Student: The target is a helix-turn-helix protein from Phyllobacteriaceae: MGEIIEAITAALNSGANVITALRDAYGYSIEDLSTTSGLAVSEVEDLEAGNIDPAKLARLTASLGLPEGLGQPEETGMPARLAS

The starting binder is an antibody Fv: VH: EVKLHQSGAELVNPGASVKISCKAPGYTISNSLIEWVKQRPGHGLEWIGEILPGYGDTNYNEKFKDKATFTADTSSNTAYMQLSSLTSDDSAVYYCAKTLFHYWGQGTTVTVSS VL: DIELTQSPSSMYASLGERVTITCKASQDVKINLNWFQQKPGKSPKTLIYHASKLHDGVPSRFSGSGSGQDYSLIISSLEFEDMGIYYCLQIFGDISTFGGGTKLELK

Predicted structure:
Amino acid sequence: MGEIIEAITAALNSGANVITALRDAYGYSIEDLSTTSGLAVSEVEDLEAGNIDPAKLARLTASLGLPEGLGQPEETGMPARLAS
Amino acid sequence: EVKLHQSGAELVNPGASVKISCKAPGYTISNSLIEWVKQRPGHGLEWIGEILPGYGDTNYNEKFKDKATFTADTSSNTAYMQLSSLTSDDSAVYYCAKTLFHYWGQGTTVTVSS
Amino acid sequence: DIELTQSPSSMYASLGERVTITCKASQDVKINLNWFQQKPGKSPKTLIYHASKLHDGVPSRFSGSGSGQDYSLIISSLEFEDMGIYYCLQIFGDISTFGGGTKLELK
Repeated sequence: MGEIIEAITAALNSGANVITALRDAYGYSIEDLSTTSGLAVSEVEDLEAGNIDPAKLARLTASLGLPEGLGQPEETGMPARLAS
Repeated sequence: EVKLHQSGAELVNPGASVKISCKAPGYTISNSLIEWVKQRPGHGLEWIGEILPGYGDTNYNEKFKDKATFTADTSSNTAYMQLSSLTSDDSAVYYCAKTLFHYWGQGTTVTVSS
Repeated sequence: DIELTQSPSSMYASLGERVTITCKASQDVKINLNWFQQKPGKSPKTLIYHASKLHDGVPSRFSGSGSGQDYSLIISSLEFEDMGIYYCLQIFGDISTFGGGTKLELK
């Protein structure tokens, strides 16, 4: 688990989309992420296209046991430290 | 161990409103999906809906959309559910949970007097 | 909404007995099914997530299996502390739904 989280974090810090980073780290397809998260395939595709719905991403990260907030856009009024 | 703490029991009149709090001491809830669940005496569990506090995103079970309202105060690390226009059918234990139901609060008993 | 049907609704079992509780979904939930235990006067406690994965701190006598629409919770050897009500929950749909529960009592 720690190695997977480090790989995802490094990819995000390099500007990768969160879904692309997750798929690469786990070796998952879009369908695999849909299955494990309970999101529809179209919803996972939307997230990978950069249309980040925070609640759907939170559901996906929670279902995988990943740290809360991973890959989320900046909250209103919060610094963008995790994004960089 | 993650522990959710809910506000205490409520005895309320029909037609009134009640606001239940859910707090996660030692954990920031901004990026936590907070789930709300109803359990009537002798009945099972019923999902009311969820909120993502830092973003305000909500998702309600259609059955409860005119009954329940979710809010949160991220500065106090607290999520809230308000129940309105209370009737005897609203007498139940209400739970909050987080991280797709992995962690649960202790429950808040709401009793609507006759 | 996705309906979950648990069977049996209640049962008696003896210490050391193997117990199986089932949960049938009205449609494919793609292993997005959790199991919970609720003891009298207590909040629910997570046992199993993703149909088969054991939550931290849950005894290894608990296991889950299934896919598609058909899921099972198994207690390999019943202990006194295992009495209570067991619920399944699907989190596949936009609306999460619980099964009706299975009350497990010591014979």

How does it sit?

Tutor: Every structure here, and every rise, fall or tie in binding, is a computational estimate, not a measurement. Numbering runs sequentially along each chain; H: marks the heavy chain, L: the light, and target residues have no prefix.

The heavy loops cover the helix from Pro54 to Ser63 and the loop beyond it, where H:Ser32, H:Lys98 and H:Thr99 converge on Glu68. The light loops meet Thr35, Thr36, Gly38 and Arg59. We compare each variant with the template, the best design so far, beginning with this one.

Student: H:Ser30, in CDR-H1, only grazes Glu75. H:S30R: keep or toss, binding-wise?

Tutor: Either; predicted binding is about the same, so the template stays. The arginine brushes Glu74 and Arg81 without forming a salt bridge, while H:Tyr55 loses Glu75 and L:Phe92 loses its backbone hydrogen bond to Arg59. The added charge seems to find no firm partner.

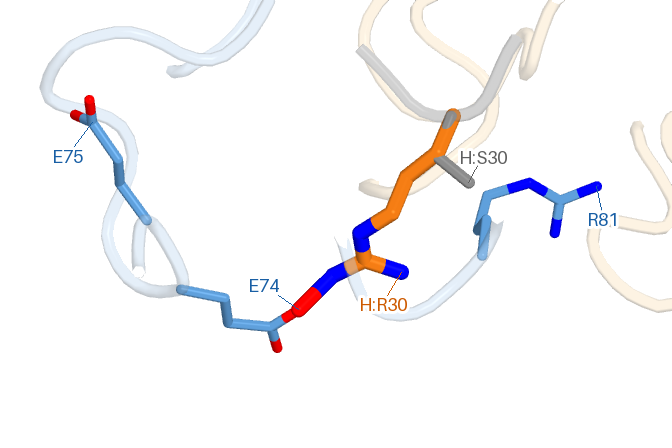
H:S30R near Glu74, Glu75 and Arg81, with the old side chain gray, the new one orange and target residues blue. Throughout, dashed lines are the polar contacts of just the one model drawn; some don't hold up in repeat predictions, and the text doesn't count them.

Student: H:Leu52, in CDR-H2, rests against Pro54, Ala55 and Ala58. Would H:L52F disrupt binding?

Tutor: Yes, predicted binding is weaker, and the variant has no reliable placement. A rigid ring may be too bulky against these small helix residues.

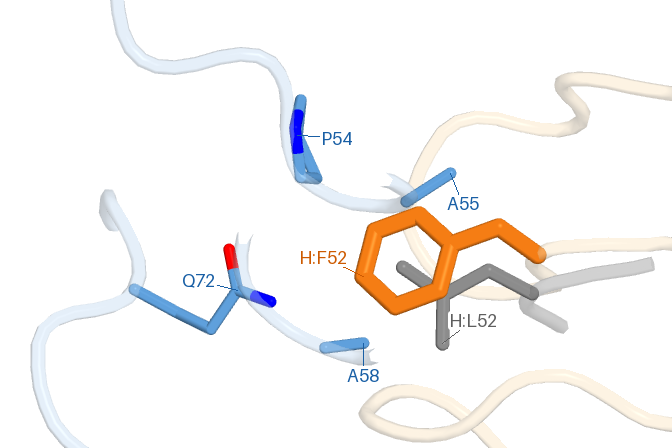
H:L52F laid onto the template's pose, with Pro54, Ala55, Ala58 and Gln72.

Student: H:Ser32, in CDR-H1, hydrogen-bonds to Glu68. Is binding gained or reduced with H:S32L?

Tutor: Reduced, in the prediction, and the pose becomes uncertain. Leucine has no hydroxyl to offer the carboxylate, and its bulk may crowd the site.

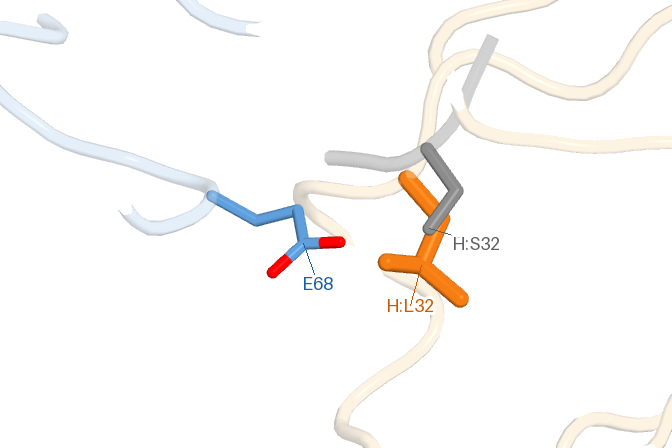
H:S32L beside Glu68.

Student: L:Gly93, in CDR-L3, bonds to Arg59 through its backbone. Keep or toss L:G93S?

Tutor: Either; computed binding hardly moves, and the template stands. The serine only skims Arg59, and the backbone bonds from positions L:92 and L:93 both disappear, which suggests they are dispensable.

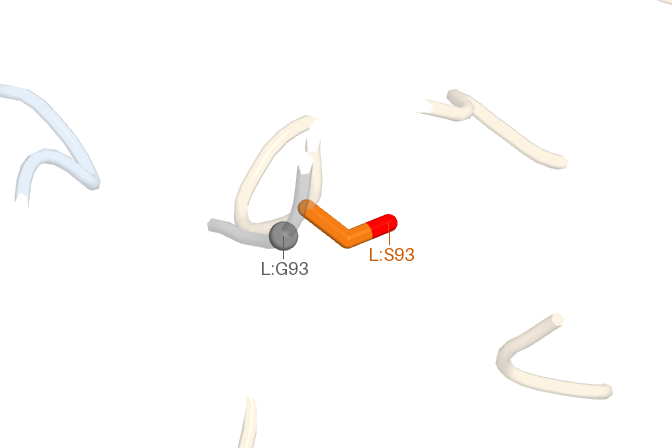
L:G93S, with no target residue near enough to be drawn.

Student: H:Leu100, in CDR-H3, lies against Arg59, Ala62 and Ser63. Would H:L100V disrupt binding?

Tutor: Yes, it is predicted to, and no dependable pose emerges. Valine is also hydrophobic, but it is shorter and branches nearer the backbone, so it probably cannot reach across that helix face.

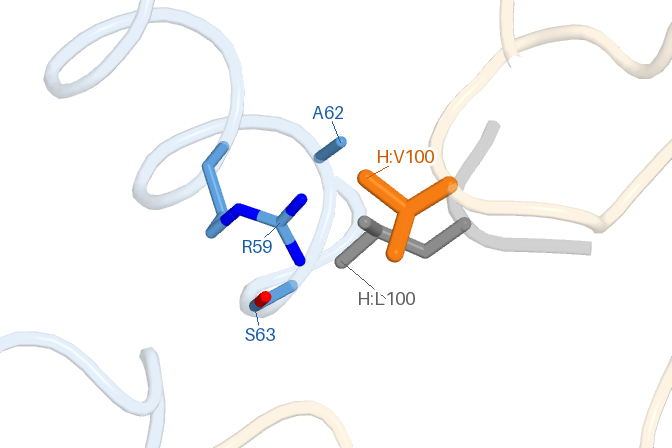
H:L100V with Arg59, Ala62 and Ser63.

Student: H:Asn31 touches Glu68 and Gly69. H:Tyr55 contacts Pro54, Gln72, Pro73 and Glu75, and hydrogen-bonds to the Pro73 backbone. Is binding gained or reduced with H:N31K+H:Y55F?

Tutor: Neither; it is essentially unchanged in the model, so we retain the template. The lysine touches only Gly69, and the phenylalanine preserves the ring's packing without the hydrogen bond. H:Thr99 picks up Ala62, while L:Phe92 and L:Gly93 lose their bonds to Arg59. The ring may matter more than its hydroxyl, though paired replacements can mask each other.

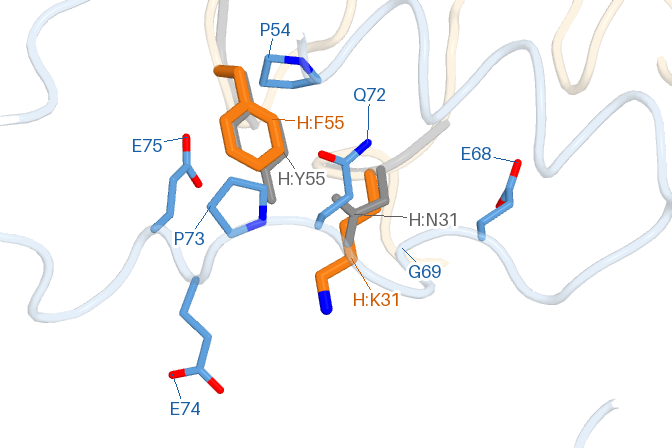
H:N31K+H:Y55F with Pro54, Glu68, Gly69 and Gln72 through Glu75.

Student: L:Phe92, in CDR-L3, sits against Gly38, with a backbone bond to Arg59. L:F92Y: keep or toss?

Tutor: Either; expected binding is about level, and we do not carry it forward. Tyrosine makes the same contacts, and its hydroxyl apparently adds nothing.

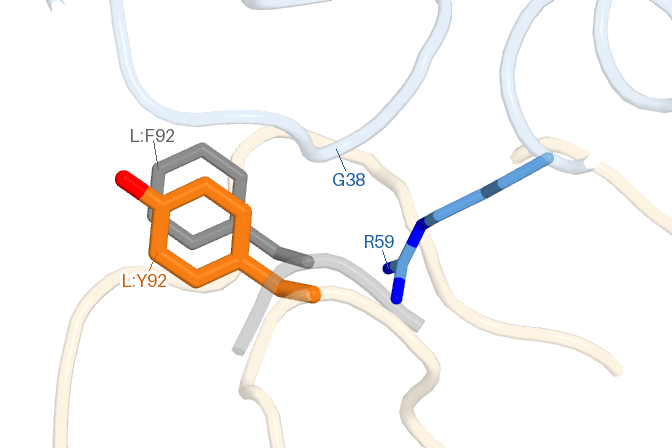
L:F92Y with Gly38 and Arg59.

Student: Back to H:Ser32 and its hydrogen bond with Glu68. Would H:S32R disrupt binding?

Tutor: Yes, severely in the prediction, leaving no trustworthy pose. Arginine complements glutamate in charge, but with leucine also losing here, the likely lesson is that there is room only for something small.

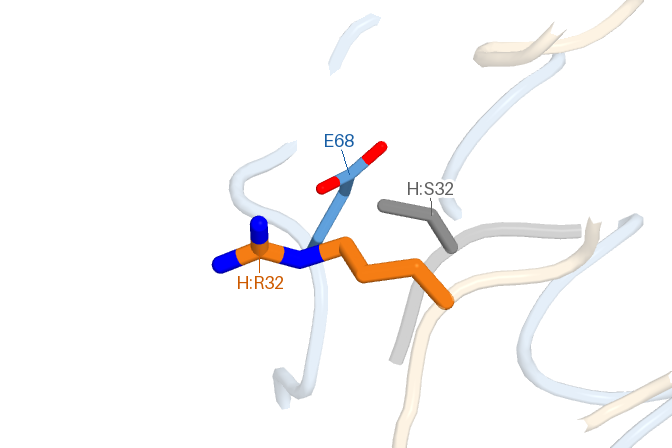
H:S32R laid onto the template's pose, beside Glu68.

Student: Its neighbor H:Leu33 leans on Ala58 and Arg59. Is binding gained or reduced with H:L33R?

Tutor: Greatly reduced, by the computation, with no settled placement. A long cation replacing a hydrophobic contact next to Arg59 plausibly brings both repulsion and crowding.

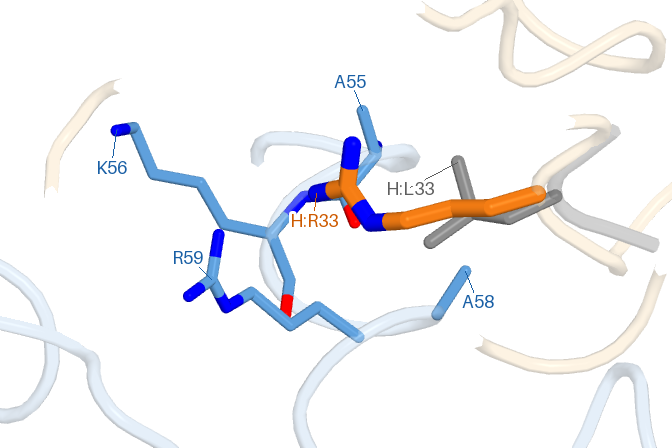
H:L33R laid onto the template's pose, with Ala55, Lys56, Ala58 and Arg59.

Student: L:Ile91, in CDR-L3, bonds to Arg59 through its backbone. Keep or toss L:I91A?

Tutor: Toss; predicted binding worsens and the pose is unclear. The contacts do not explain this, since alanine has the same backbone. Perhaps the isoleucine side chain supports the loop's shape.

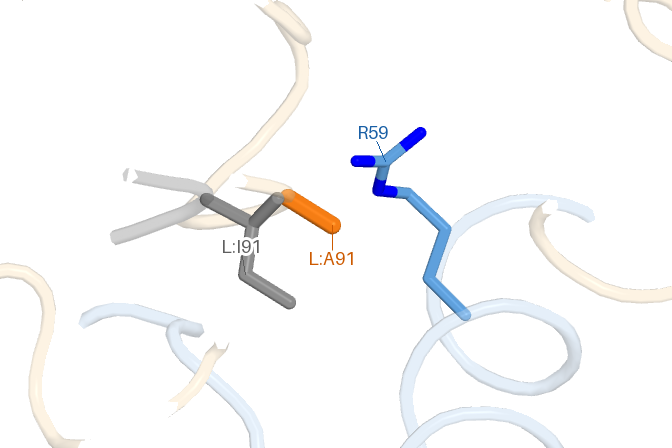
L:I91A near Arg59.

Student: Returning to H:Asn31, against Glu68 and Gly69, would H:N31Y disrupt binding?

Tutor: No, it enhances predicted binding, and this variant becomes the template. Tyrosine holds both contacts and extends to Gln72, although L:Phe92 loses its bond to Arg59. A broad ring probably covers this target loop better than asparagine, or the flexible lysine in the earlier pair.

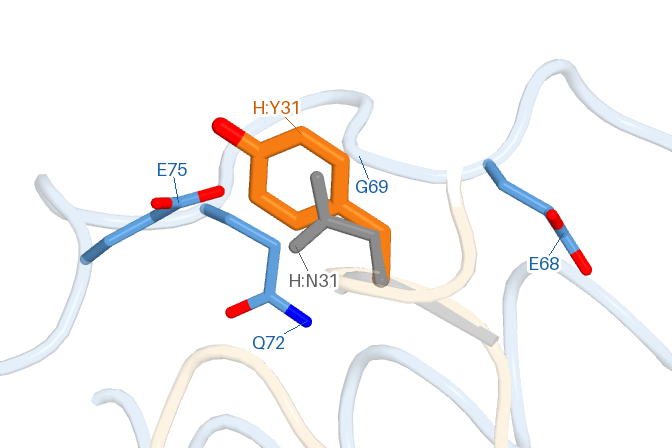
H:N31Y with Glu68, Gly69, Gln72 and Glu75.

Student: H:Thr99, in CDR-H3, hydrogen-bonds to Glu68. Is binding gained or reduced with H:T99F?

Tutor: Reduced in the model, so threonine stays. The ring lies against Ala62, Gly65 and Glu68, but the hydrogen bond is gone. Extra nonpolar contact seemingly does not pay for covering a carboxylate while removing its polar partner.

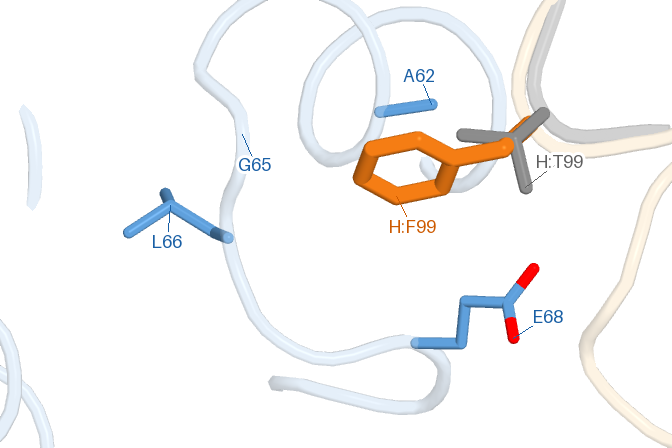
H:T99F with Ala62, Gly65, Leu66 and Glu68.

Student: In the current template, L:Phe92 touches just Gly38. L:F92R: keep or toss?

Tutor: Keep; computed binding improves, and the template now carries it alongside H:N31Y. Arginine maintains the Gly38 contact and hydrogen-bonds to the Ser34 backbone. Carbonyls near a helix end often welcome a donor, and arginine's long side chain seems to reach one that neither ring engaged.

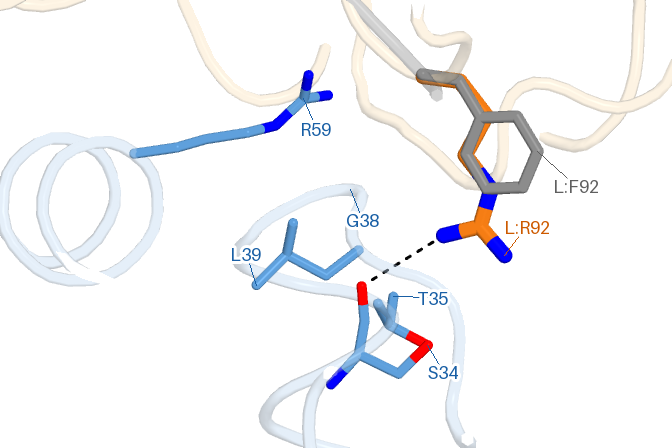
L:F92R with Ser34, Thr35, Gly38, Leu39 and Arg59.

Student: H:Ser30 now hydrogen-bonds to Glu75, and H:Asp57, in CDR-H2, touches Ala55 close to Asp53. Would H:S30A+H:D57K disrupt binding?

Tutor: No, predicted binding strengthens, and both join the template. The lysine still touches Ala55 and forms a salt bridge with Asp53. The alanine gives up Glu75 and meets Pro79, as does H:Thr28. H:Tyr31 trades Gln72 for Arg81 and a hydrogen bond to the Pro79 backbone, while H:Leu33 loses Ala58 and H:Leu52 loses Ala55.

Turning repulsion into attraction is a plausible cause, but so is the new contact with the target's tail. Neither replacement is tested alone, so we cannot divide the credit.

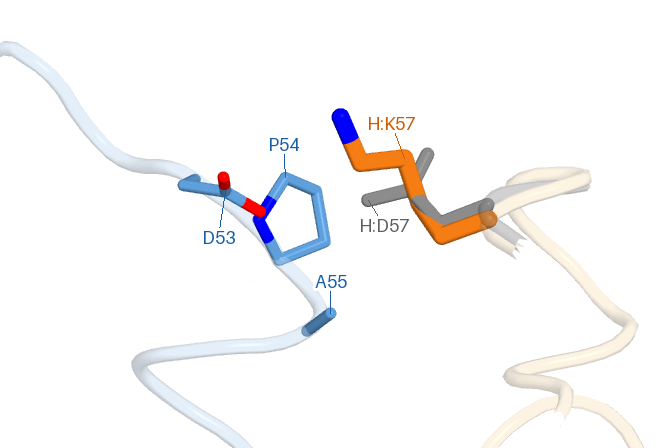
H:D57K with Asp53, Pro54 and Ala55.

Student: H:Tyr55 now contacts Pro54, Gln72, Pro73, Glu75 and Met78, still bonding to the Pro73 backbone. H:Lys57 pairs with Asp53 and touches Ala55. Is binding gained or reduced with H:Y55N+H:K57Y?

Tutor: Sharply reduced, the prediction says, and the binder cannot be placed with confidence. Asparagine lacks the ring's broad surface and tyrosine lacks the lysine's charge; either loss, or both, could be responsible.

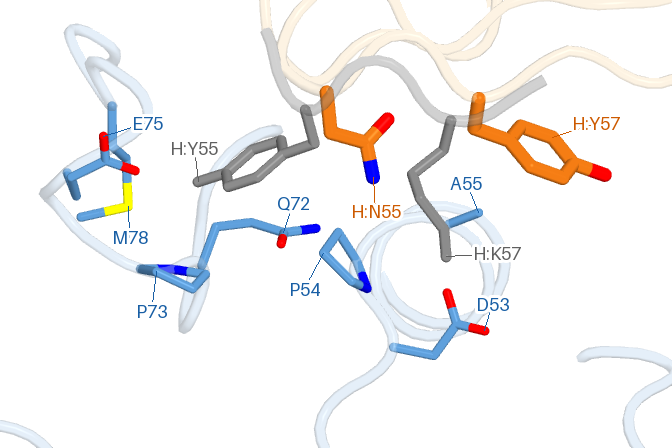
H:Y55N+H:K57Y with Asp53, Pro54, Ala55, Gln72, Pro73, Glu75 and Met78.

Student: Which design is best overall?

Tutor: The one carrying H:S30A+H:N31Y+H:D57K+L:F92R. It is predicted to bind far better than the start, with a confidently modelled interface.

Its sequence is: VH: EVKLHQSGAELVNPGASVKISCKAPGYTIAYSLIEWVKQRPGHGLEWIGEILPGYGKTNYNEKFKDKATFTADTSSNTAYMQLSSLTSDDSAVYYCAKTLFHYWGQGTTVTVSS VL: DIELTQSPSSMYASLGERVTITCKASQDVKINLNWFQQKPGKSPKTLIYHASKLHDGVPSRFSGSGSGQDYSLIISSLEFEDMGIYYCLQIRGDISTFGGGTKLELK

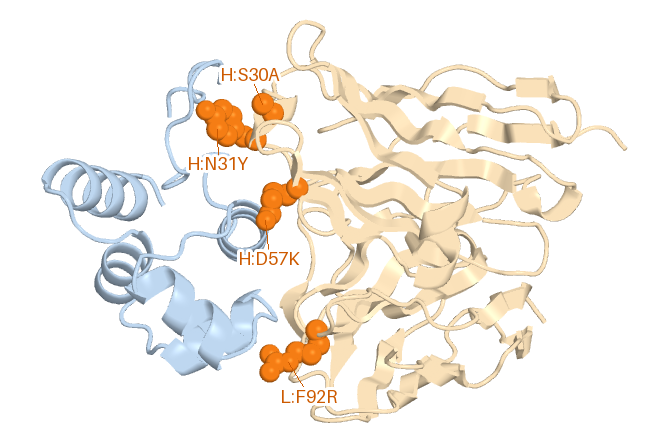
The whole final complex, with the target pale blue, the binder pale orange and side chains that differ from the start as orange spheres.

Student: So what does this target want from a binder?

Tutor: The predictions favor leucines at H:33, H:52 and H:100, fitted against the helix from Pro54 to Ser63, and isoleucine retained at L:91. Around Glu68 they favor small hydroxyl side chains at H:32 and H:99, although the H:Thr99 bond is not seen in the final model, with H:Lys98 supplying a salt bridge.

Along the target's later loop they favor aromatic rings at H:31 and H:55, and toward the Ser34 backbone, a long donor such as arginine at L:92. Lysine at H:57 facing Asp53 and alanine at H:30 near Pro79 are supported only as a pair.

They argue against bulk at H:32, H:52 and H:99, a positive charge at H:33, shortening H:100 or L:91, and removing the H:55 ring and H:57 charge together.